Substitutions in a nanobody against a cupin domain protein

The target was a cupin type-2 domain-containing protein from leotiomyceta.

Target sequence: MSPQTSTIEPIDDDVELGPGRDIPTDGIPVNFVPAKAGDIIKLGLITCRVLEDGSRTDNRIGAAEFTLPPKLKGPPAHWHEMHDETFLTTKGTIRYHLPKADGTEDIIDAHEGDYVTVPTRAPHTFSNPTDQEVKFFNTYTPAYYINYFKLLGTYVQEGRPISDKEHLDAMSNYATLRVPKKYLEKKDK

Starting nanobody, numbered sequentially rather than by an antibody scheme: DVQLVESGGGVVQPGGSLRLSCVASGYTSSIFIYGWYRQAPGKEREKVAHIIGRDLTLYADSAKGRFTISRDESKNTVYLQMNSLRPEDTAAYYCRAIDYRTGKFYWGQGTLVTVSS

Backbone model:
């Protein structure tokens, strides 16, 4: 006689809503973004596919898929004062660089399926040192930060150069700060 | 909506000091970034200082070491303390707030600072 396997029982009971309560309707649509859809922002060789810009969730959820080319060095190391950020690797391997106050850094290689949470104020950057294209699913709470990618996209579309000062000023409008260079120089152990 | 009202401008001699105030009113719960900007005659408006969250401050090179941005949450007020003033600091000074829910920028009406002998 084979052993019996237990499963989670279906909910067999029901729910009664209080007086004057009904299911929510109207003005609360579920939004579906097929894999080949979404608003595409070109950031040079990087593609940002916007999945949720926060407008449907009162700025609580921002989400995008990023596609990085082989051998990408990534952005300057930075941190965020406002949002928490998550990364789920969906293709390839991403290298995270986590600067520390003593000028050293921790390295994490995140493979397909690996998940990284970057809380507010955690210094970080990433790169793709491999010969393969990399993709990750990226979230921001609150969503405001995704507007920075929209801004960067307009710079690229217009084709005008921006100075380092303009770049740092733009970052600060999205509560994002570059790690000072003195913390990015390796020190003796 | 958010309203910003600046005060504290005036005429001062070189080397003097002024403190600007920016009182925020209305629906301010979504404001995470405040800033001070200035515009001199015939010039573009430029950043002077930002305060991000409660106490993270950033300054333009022209302001470093002389100006201090600060915030009093109980009075819903942002300050710019300006020391060692120079004639080139003469400008209209504007407070700016960023609403993170809508992405809207809010500006005050400005307060005039004149540095001359």
């Amino acid at each position: 006689m084979s052993p019996q396997t237990s499963t989670i029982e279906p909910i067999d009971d029901d729910v009664e809503l209080g007086p004057g309560r009904d299911i929510p309707t109207d003005g609360i649509p579920v939004n579906f973004v097929p894999a080949k859809a979404g608003d595409i922002i070109k950031l040079g060789l990087i593609t940002c596919r916007v999945l949720e810009d926060g407008s449907r969730t009162d700025n609580r959820i921002g989400a995008a898929e990023f596609t990085l080319p082989p051998k990408l060095k990534g952005p300057p190391a930075h941190w965020h004062e406002m949002h928490d950020e998550t990364f789920l690797t969906t293709k390839g391997t991403i290298r995270y660089h986590l600067p520390k106050a003593d000028g050293t850094e921790d390295i994490i290689d995140a493979h397909e399926g690996d998940y990284v949470t970057v809380p507010t104020r955690a210094p970080h950057t990433f790169s793709n040192p491999t010969d393969q294209e990399v993709k990750f699913f990226n979230t921001y709470t609150p969503a405001y930060y995704i507007n920075y990618f929209k801004l960067l996209g307009t710079y690229v579309q217009e084709g005008r150069p921006i100075s380092d000062k303009e770049h740092l000023d733009a970052m600060s409008n999205y509560a994002t700060l570059r790690v000072p260079k003195k913390y990015l120089e390796k020190k003796d152990k | 909506d958010v309203q910003l009202v600046e005060s504290g401008g005036g005429v001062v001699q070189p080397g003097g000091s002024l403190r600007l105030s920016c009182v925020a009113s209305g629906y301010t719960s979504s404001i995470f970034i405040y800033g001070w900007y200035r515009q001199a005659p015939g010039k573009e408006r430029e950043k002077v200082a930002h305060i991000i969250g409660r106490d993270l401050t950033l300054y333009a090179d022209s302001a470093k070491g002389r100006f201090t941005i600060s915030r009093d949450e109980s009075k819903n007020t942002v300050y710019l303390q300006m020391n060692s003033l120079r004639p080139e600091d003469t400008a209209a000074y504007y407070c700016r707030a960023i609403d993170y829910r809508t992405g809207k920028f809010y500006w005050g009406q400005g307060t005039l600072v004149t540095v001359s002998s």

Structures and outcomes alike were computed, so each verdict rested on a predicted interface rather than an experiment.

1. The first candidate combined F32N in CDR1 with G103Q in CDR3. F32 had rested against target E81, M82 and A175, while G103 grazed target Y144. It scored far below the starting sequence, which remained the parent. No reliable complex emerged, and either losing the aromatic ring or crowding the glycine position could have been responsible.

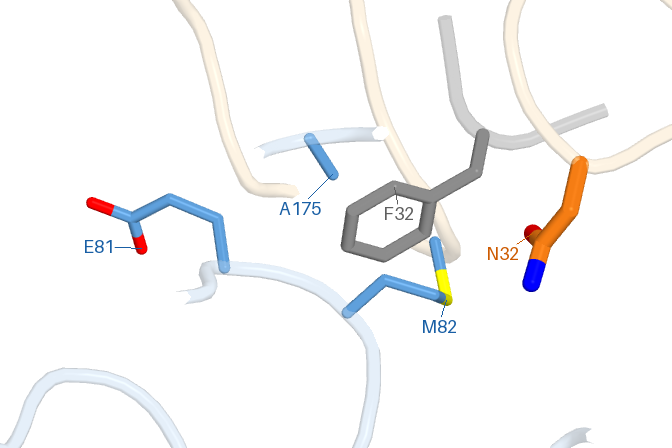
F32N beside target E81, M82 and A175, with the old side chain gray, the new one orange and target residues blue. Dashes in these pictures mark polar contacts in a single prediction; a bond that most other predictions lack is treated as absent in the text.

2. Next came S30G in CDR1 and L56I in CDR2. S30 had no consistent partner, and L56 lay against target E81 and L177. Predicted affinity increased, and both substitutions entered the parent sequence. I56 kept the same neighbours and G30 made no steady contact, but CDR1 rearranged: F32 left the interface as I31 and I33 met target M82. Binder L58 also reached target S172. Glycine may have let CDR1 settle differently, though neither substitution was tested alone.

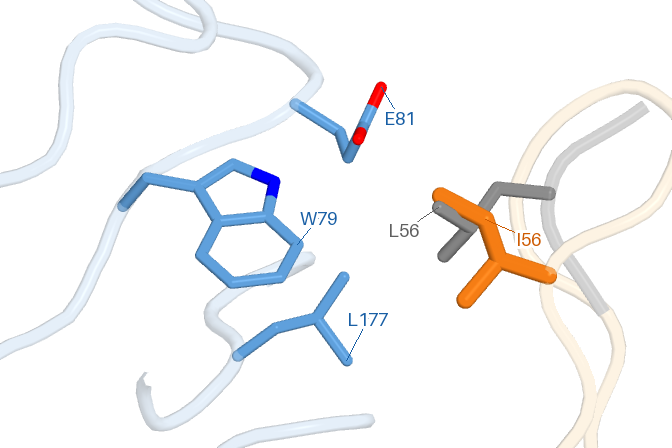
L56I with target W79, E81 and L177.

3. I52V removed one carbon from a CDR2 side chain nestled among target E81, S172, A175 and L177. Predicted affinity decreased sharply, so isoleucine stayed. Valine reached only A175, and binder I31 and I33 both lost target M82. The site apparently needed isoleucine's full reach, perhaps also to keep CDR1 seated.

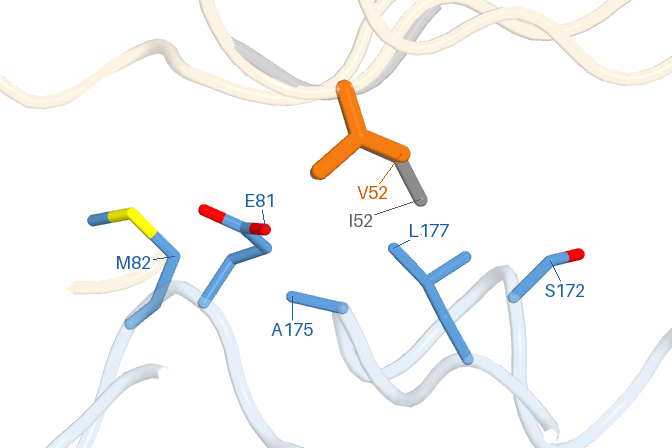
I52V among target E81, M82, S172, A175 and L177.

4. I56P replaced the isoleucine lying against target E81 and L177. This candidate scored far below the parent sequence and was dropped. Proline held neither contact, although neighbouring binder T57 picked up L177. Its ring probably could not extend to that surface and may have distorted the CDR2 backbone.

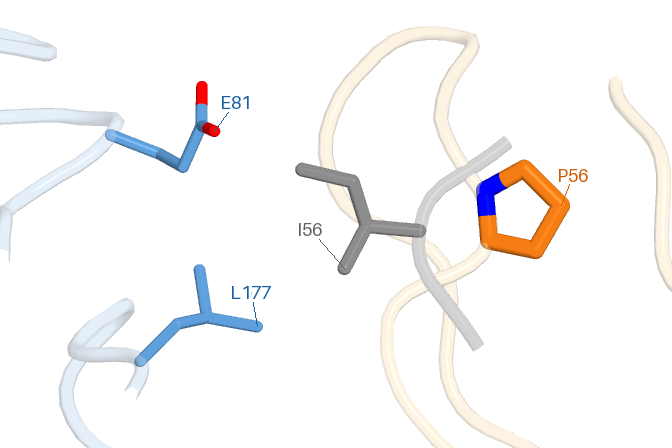
I56P with target E81 and L177.

5. I31M was paired with R54S. In CDR1, I31 had touched target M82, whereas R54 in CDR2 had no lasting contact. The pair scored above the parent sequence and replaced it. M31 retained M82 and added target P142, while S54 stayed free. Methionine's longer, flexible chain plausibly bridged the two nonpolar residues, but removing the arginine could also have contributed.

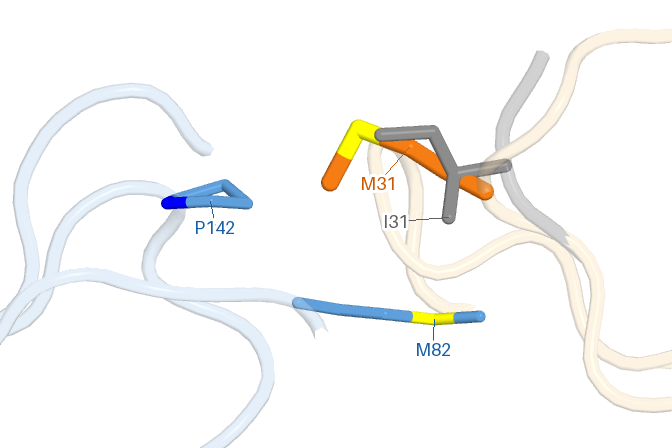
I31M with target M82 and P142.

6. L58G removed a CDR2 side chain that had leaned on target S172 and L177. Predicted affinity increased, making this the parent sequence. G58 had no steady contact, but framework K47 gained a hydrogen bond to target S172, and binder H50 exchanged its own bond to that serine for packing. Binder I33 lost target Y174, and I52 lost target L177. Removing the leucine may have allowed a better fit around S172 that outweighed these losses.

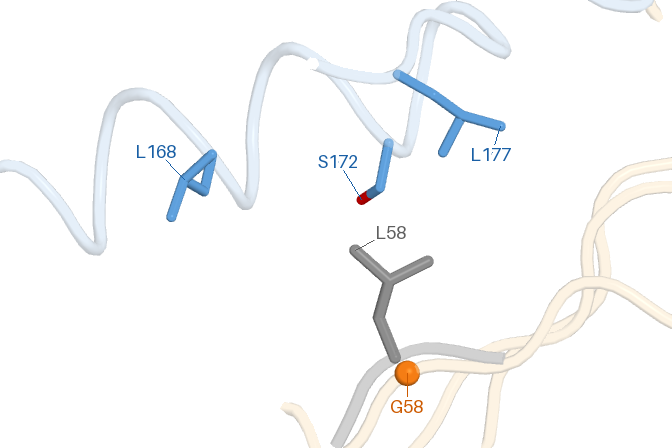
L58G with target L168, S172 and L177.

7. Y100A and R101M altered adjacent CDR3 residues. Y100 had contacted target M82, H83, P142, Y144, Y174 and A175, hydrogen bonding to H83 and the Y174 backbone, while R101 only brushed target N59 and P142. The result was a large decrease in predicted affinity, and neither was kept. A100 retained just M82 and Y144, M101 lay against P142, and binder I33 traded target N173 for Y174. Losing the tyrosine's ring and hydrogen bonds seemed the likelier cause.

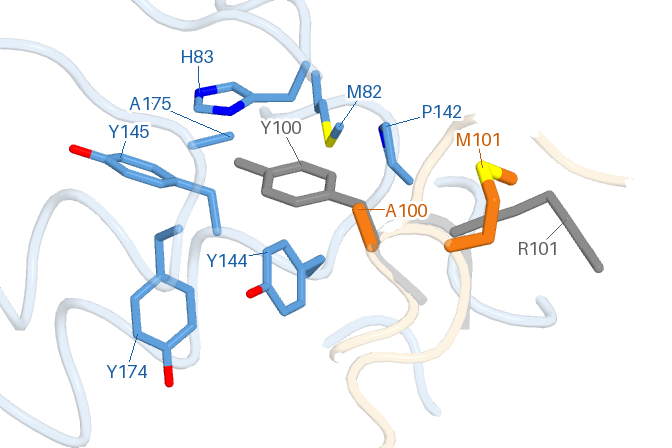
Y100A and R101M with target M82, H83, P142, Y144, Y174 and A175.

8. This candidate carried I33A in CDR1 and G53R in CDR2. I33 had sat against target M82, N173 and A175, and G53 just reached M82. It scored far below the parent sequence and was set aside. The nanobody could not be placed with confidence. Alanine may have left a cavity, or arginine may have found no room beside target M82.

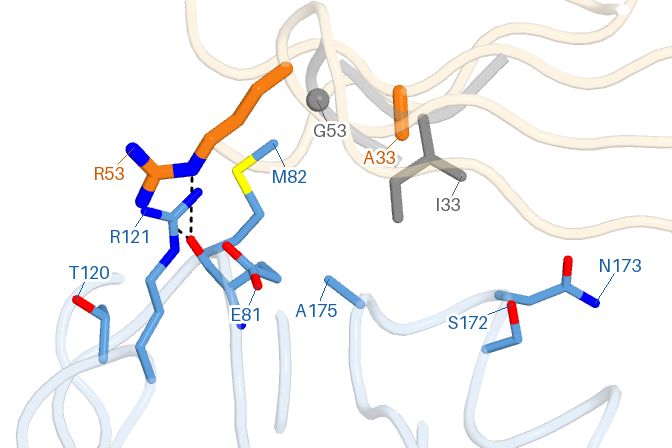
I33A and G53R with target residues including E81, M82, N173 and A175.

9. M31R and I33L both changed CDR1, where M31 had covered target M82 and P142, and I33 target M82, N173 and A175. Predicted affinity decreased steeply, and the parent sequence stood. L33 kept the same partners. R31 still touched M82 and hydrogen bonded to its backbone but lost P142, while binder R101 gained a salt bridge to target D58. The new polar contacts apparently could not offset a charge on a nonpolar patch, the altered branching at 33, or both.

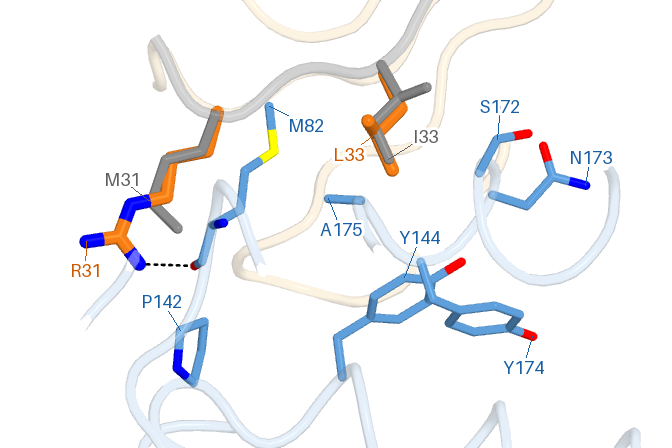
I33L and M31R with target residues including M82, P142, N173 and A175.

10. Y100P came with F105R, also in CDR3. Y100 had occupied the site bordered by target M82, H83, P142 and Y174, and both it and F105 touched target Y144. The candidate scored far below the parent sequence and went no further. With no trustworthy pose, new contacts could not be assigned. Losing two aromatic rings while constraining the loop with proline was a plausible explanation.

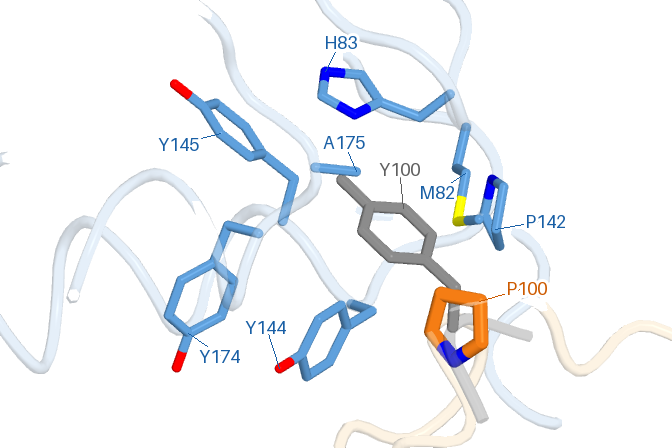
Y100P laid onto the parent's pose, with target M82, H83, P142, Y144 and Y174.

11. Y100M changed only the tyrosine, with its broad packing and its hydrogen bonds to target H83 and the Y174 backbone. Predicted affinity decreased greatly, and Y100 was retained. No dependable binding mode was found. This single substitution showed that a sizeable hydrophobic side chain was not enough, presumably because the site needed the flat ring, the hydroxyl or both.

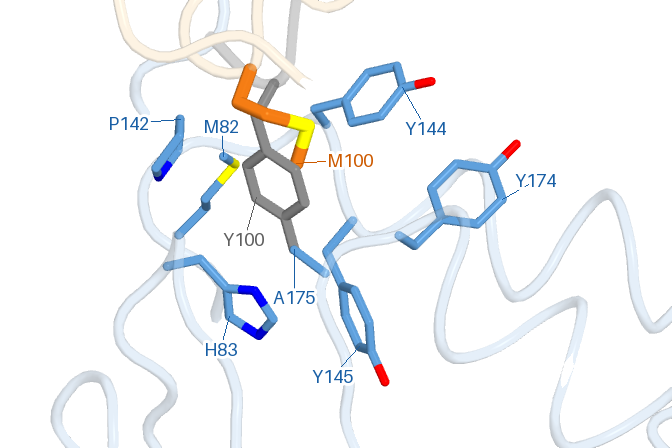
Y100M with target M82, H83, P142, Y144, Y174 and A175.

12. R96Y and G103S were introduced together in CDR3. R96 had hydrogen bonded to target N173, and G103 lightly touched target Y144. They scored below the parent sequence and were discarded. Y96 still bonded to N173, and S103 bonded to target N59. Binder R101 gained a salt bridge and a hydrogen bond with target D58, while K47 exchanged its salt bridge to target D169 for a hydrogen bond to N173. That lost charge pair may have outweighed the additions.

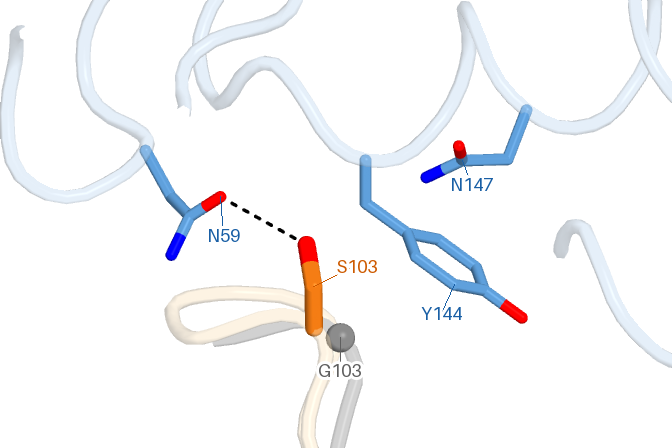
G103S with target N59, Y144 and N147.

13. G30A added a methyl group to a CDR1 residue that only skimmed target M82. Predicted affinity was essentially unchanged, and the parent sequence kept glycine. A30 made the same marginal contact, suggesting that this peripheral position accepted either small residue.

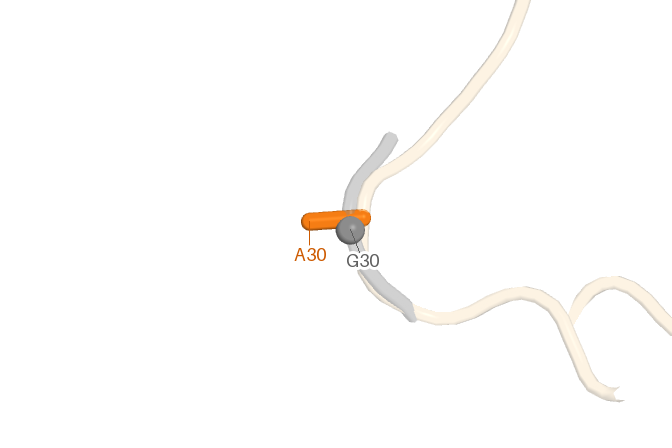
G30A, with no target residue close enough to be drawn.

14. I56L and G58L restored two starting leucines in CDR2. I56 had contacted target E81 and L177, while G58 had no regular partner. The candidate scored below the parent sequence, which was retained. L56 kept both contacts, and L58 regained target S172 and L177. The hydrogen bond to S172 passed from binder K47 back to H50. This reversed the rearrangement seen with L58G, so bulk at 58 could have explained the decrease, leaving the effect at 56 unresolved.

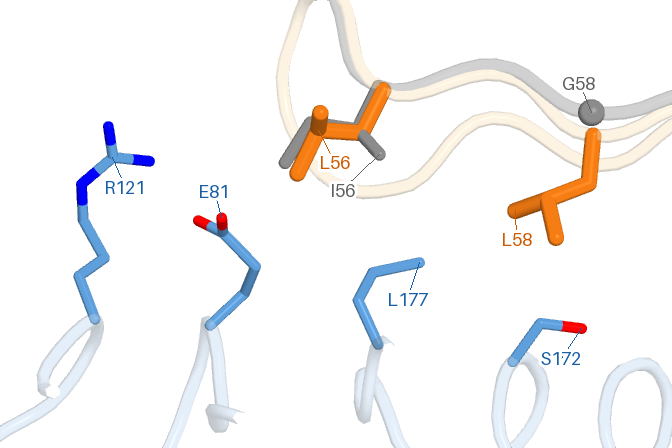
I56L and G58L with target E81, R121, S172 and L177.

15. I52L was combined with T102Y in CDR3. I52 had fitted against target E81, S172 and A175, and T102 made a backbone hydrogen bond to target N59. Predicted affinity decreased, and neither substitution was carried forward. L52 touched only A175. Y102 lay against target D58, and binder R101 took over the backbone bond to N59. Leucine's reduced contacts resembled valine's, hinting that shape mattered at 52 as well as size, although T102Y may have shared the cost.

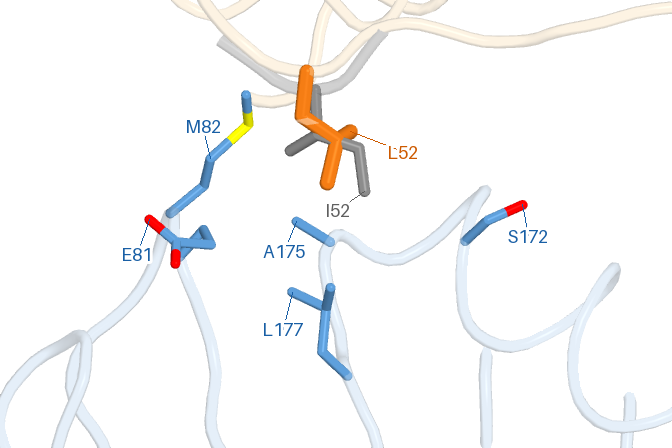
I52L among target E81, M82, S172, A175 and L177.

16. I33L and I52Y changed two isoleucines that shared target A175. I33 had also touched target M82 and N173, and I52 target E81 and S172. This pair scored far below the parent sequence and was not adopted. No convincing complex was predicted. Tyrosine was probably too bulky at 52, but I33L had appeared in another poorly scoring pair and could have contributed.

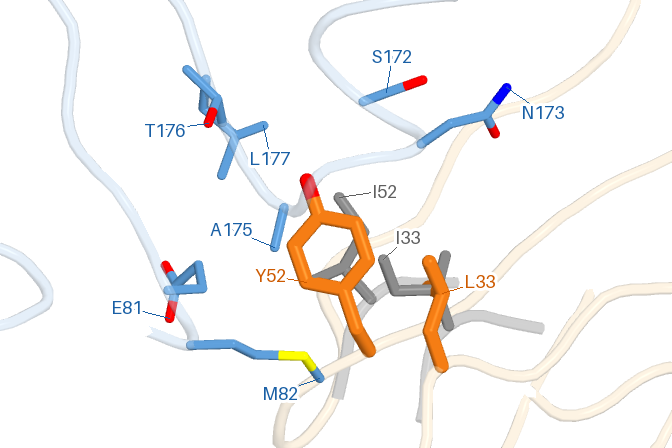
I52Y and I33L with target E81, M82, S172, N173, A175 and L177.

The best design was candidate 6, which carried S30G, I31M, R54S, L56I and L58G. It scored far above the starting nanobody, with a confidently predicted interface.

Final sequence: DVQLVESGGGVVQPGGSLRLSCVASGYTSGMFIYGWYRQAPGKEREKVAHIIGSDITGYADSAKGRFTISRDESKNTVYLQMNSLRPEDTAAYYCRAIDYRTGKFYWGQGTLVTVSS

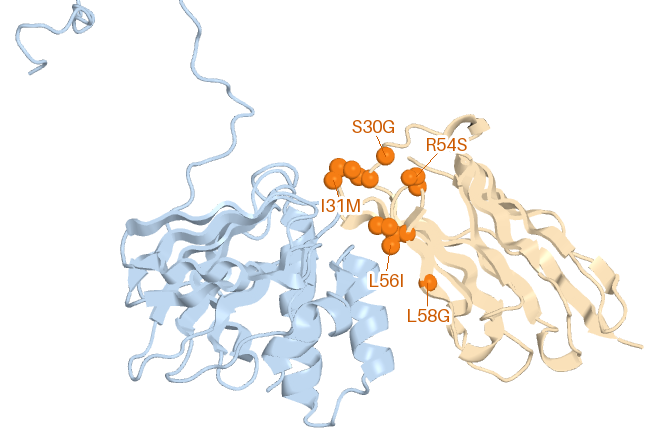
The final complex, with the target pale blue, the binder pale orange and side chains that differ from the start as orange spheres.

Against this target, the predictions favored a tyrosine at binder position 100, set among target M82, P142 and Y144 and hydrogen bonded to H83 and the Y174 backbone. They also favored isoleucines at 33 and 52 around target A175, with firmer evidence for 52, and a branched aliphatic residue at 56 against target E81 and L177. Methionine at 31 appeared to suit target M82 and P142, though it was never tested alone. Glycine was preferred to leucine at 58, and either glycine or alanine served at 30. Around this core, the best design joined binder K47 to target D169 and S172, R96 to target N173 and the T102 backbone to target N59, while I98 and F105 covered target Y144.

The predictions disfavored replacing Y100, shortening or reshaping I52, and putting proline at 56. Every candidate that introduced an arginine also scored far lower, though always alongside a second substitution. Overall, they favored closely fitting nonpolar and aromatic side chains, and extra polar contacts did not reliably increase predicted affinity.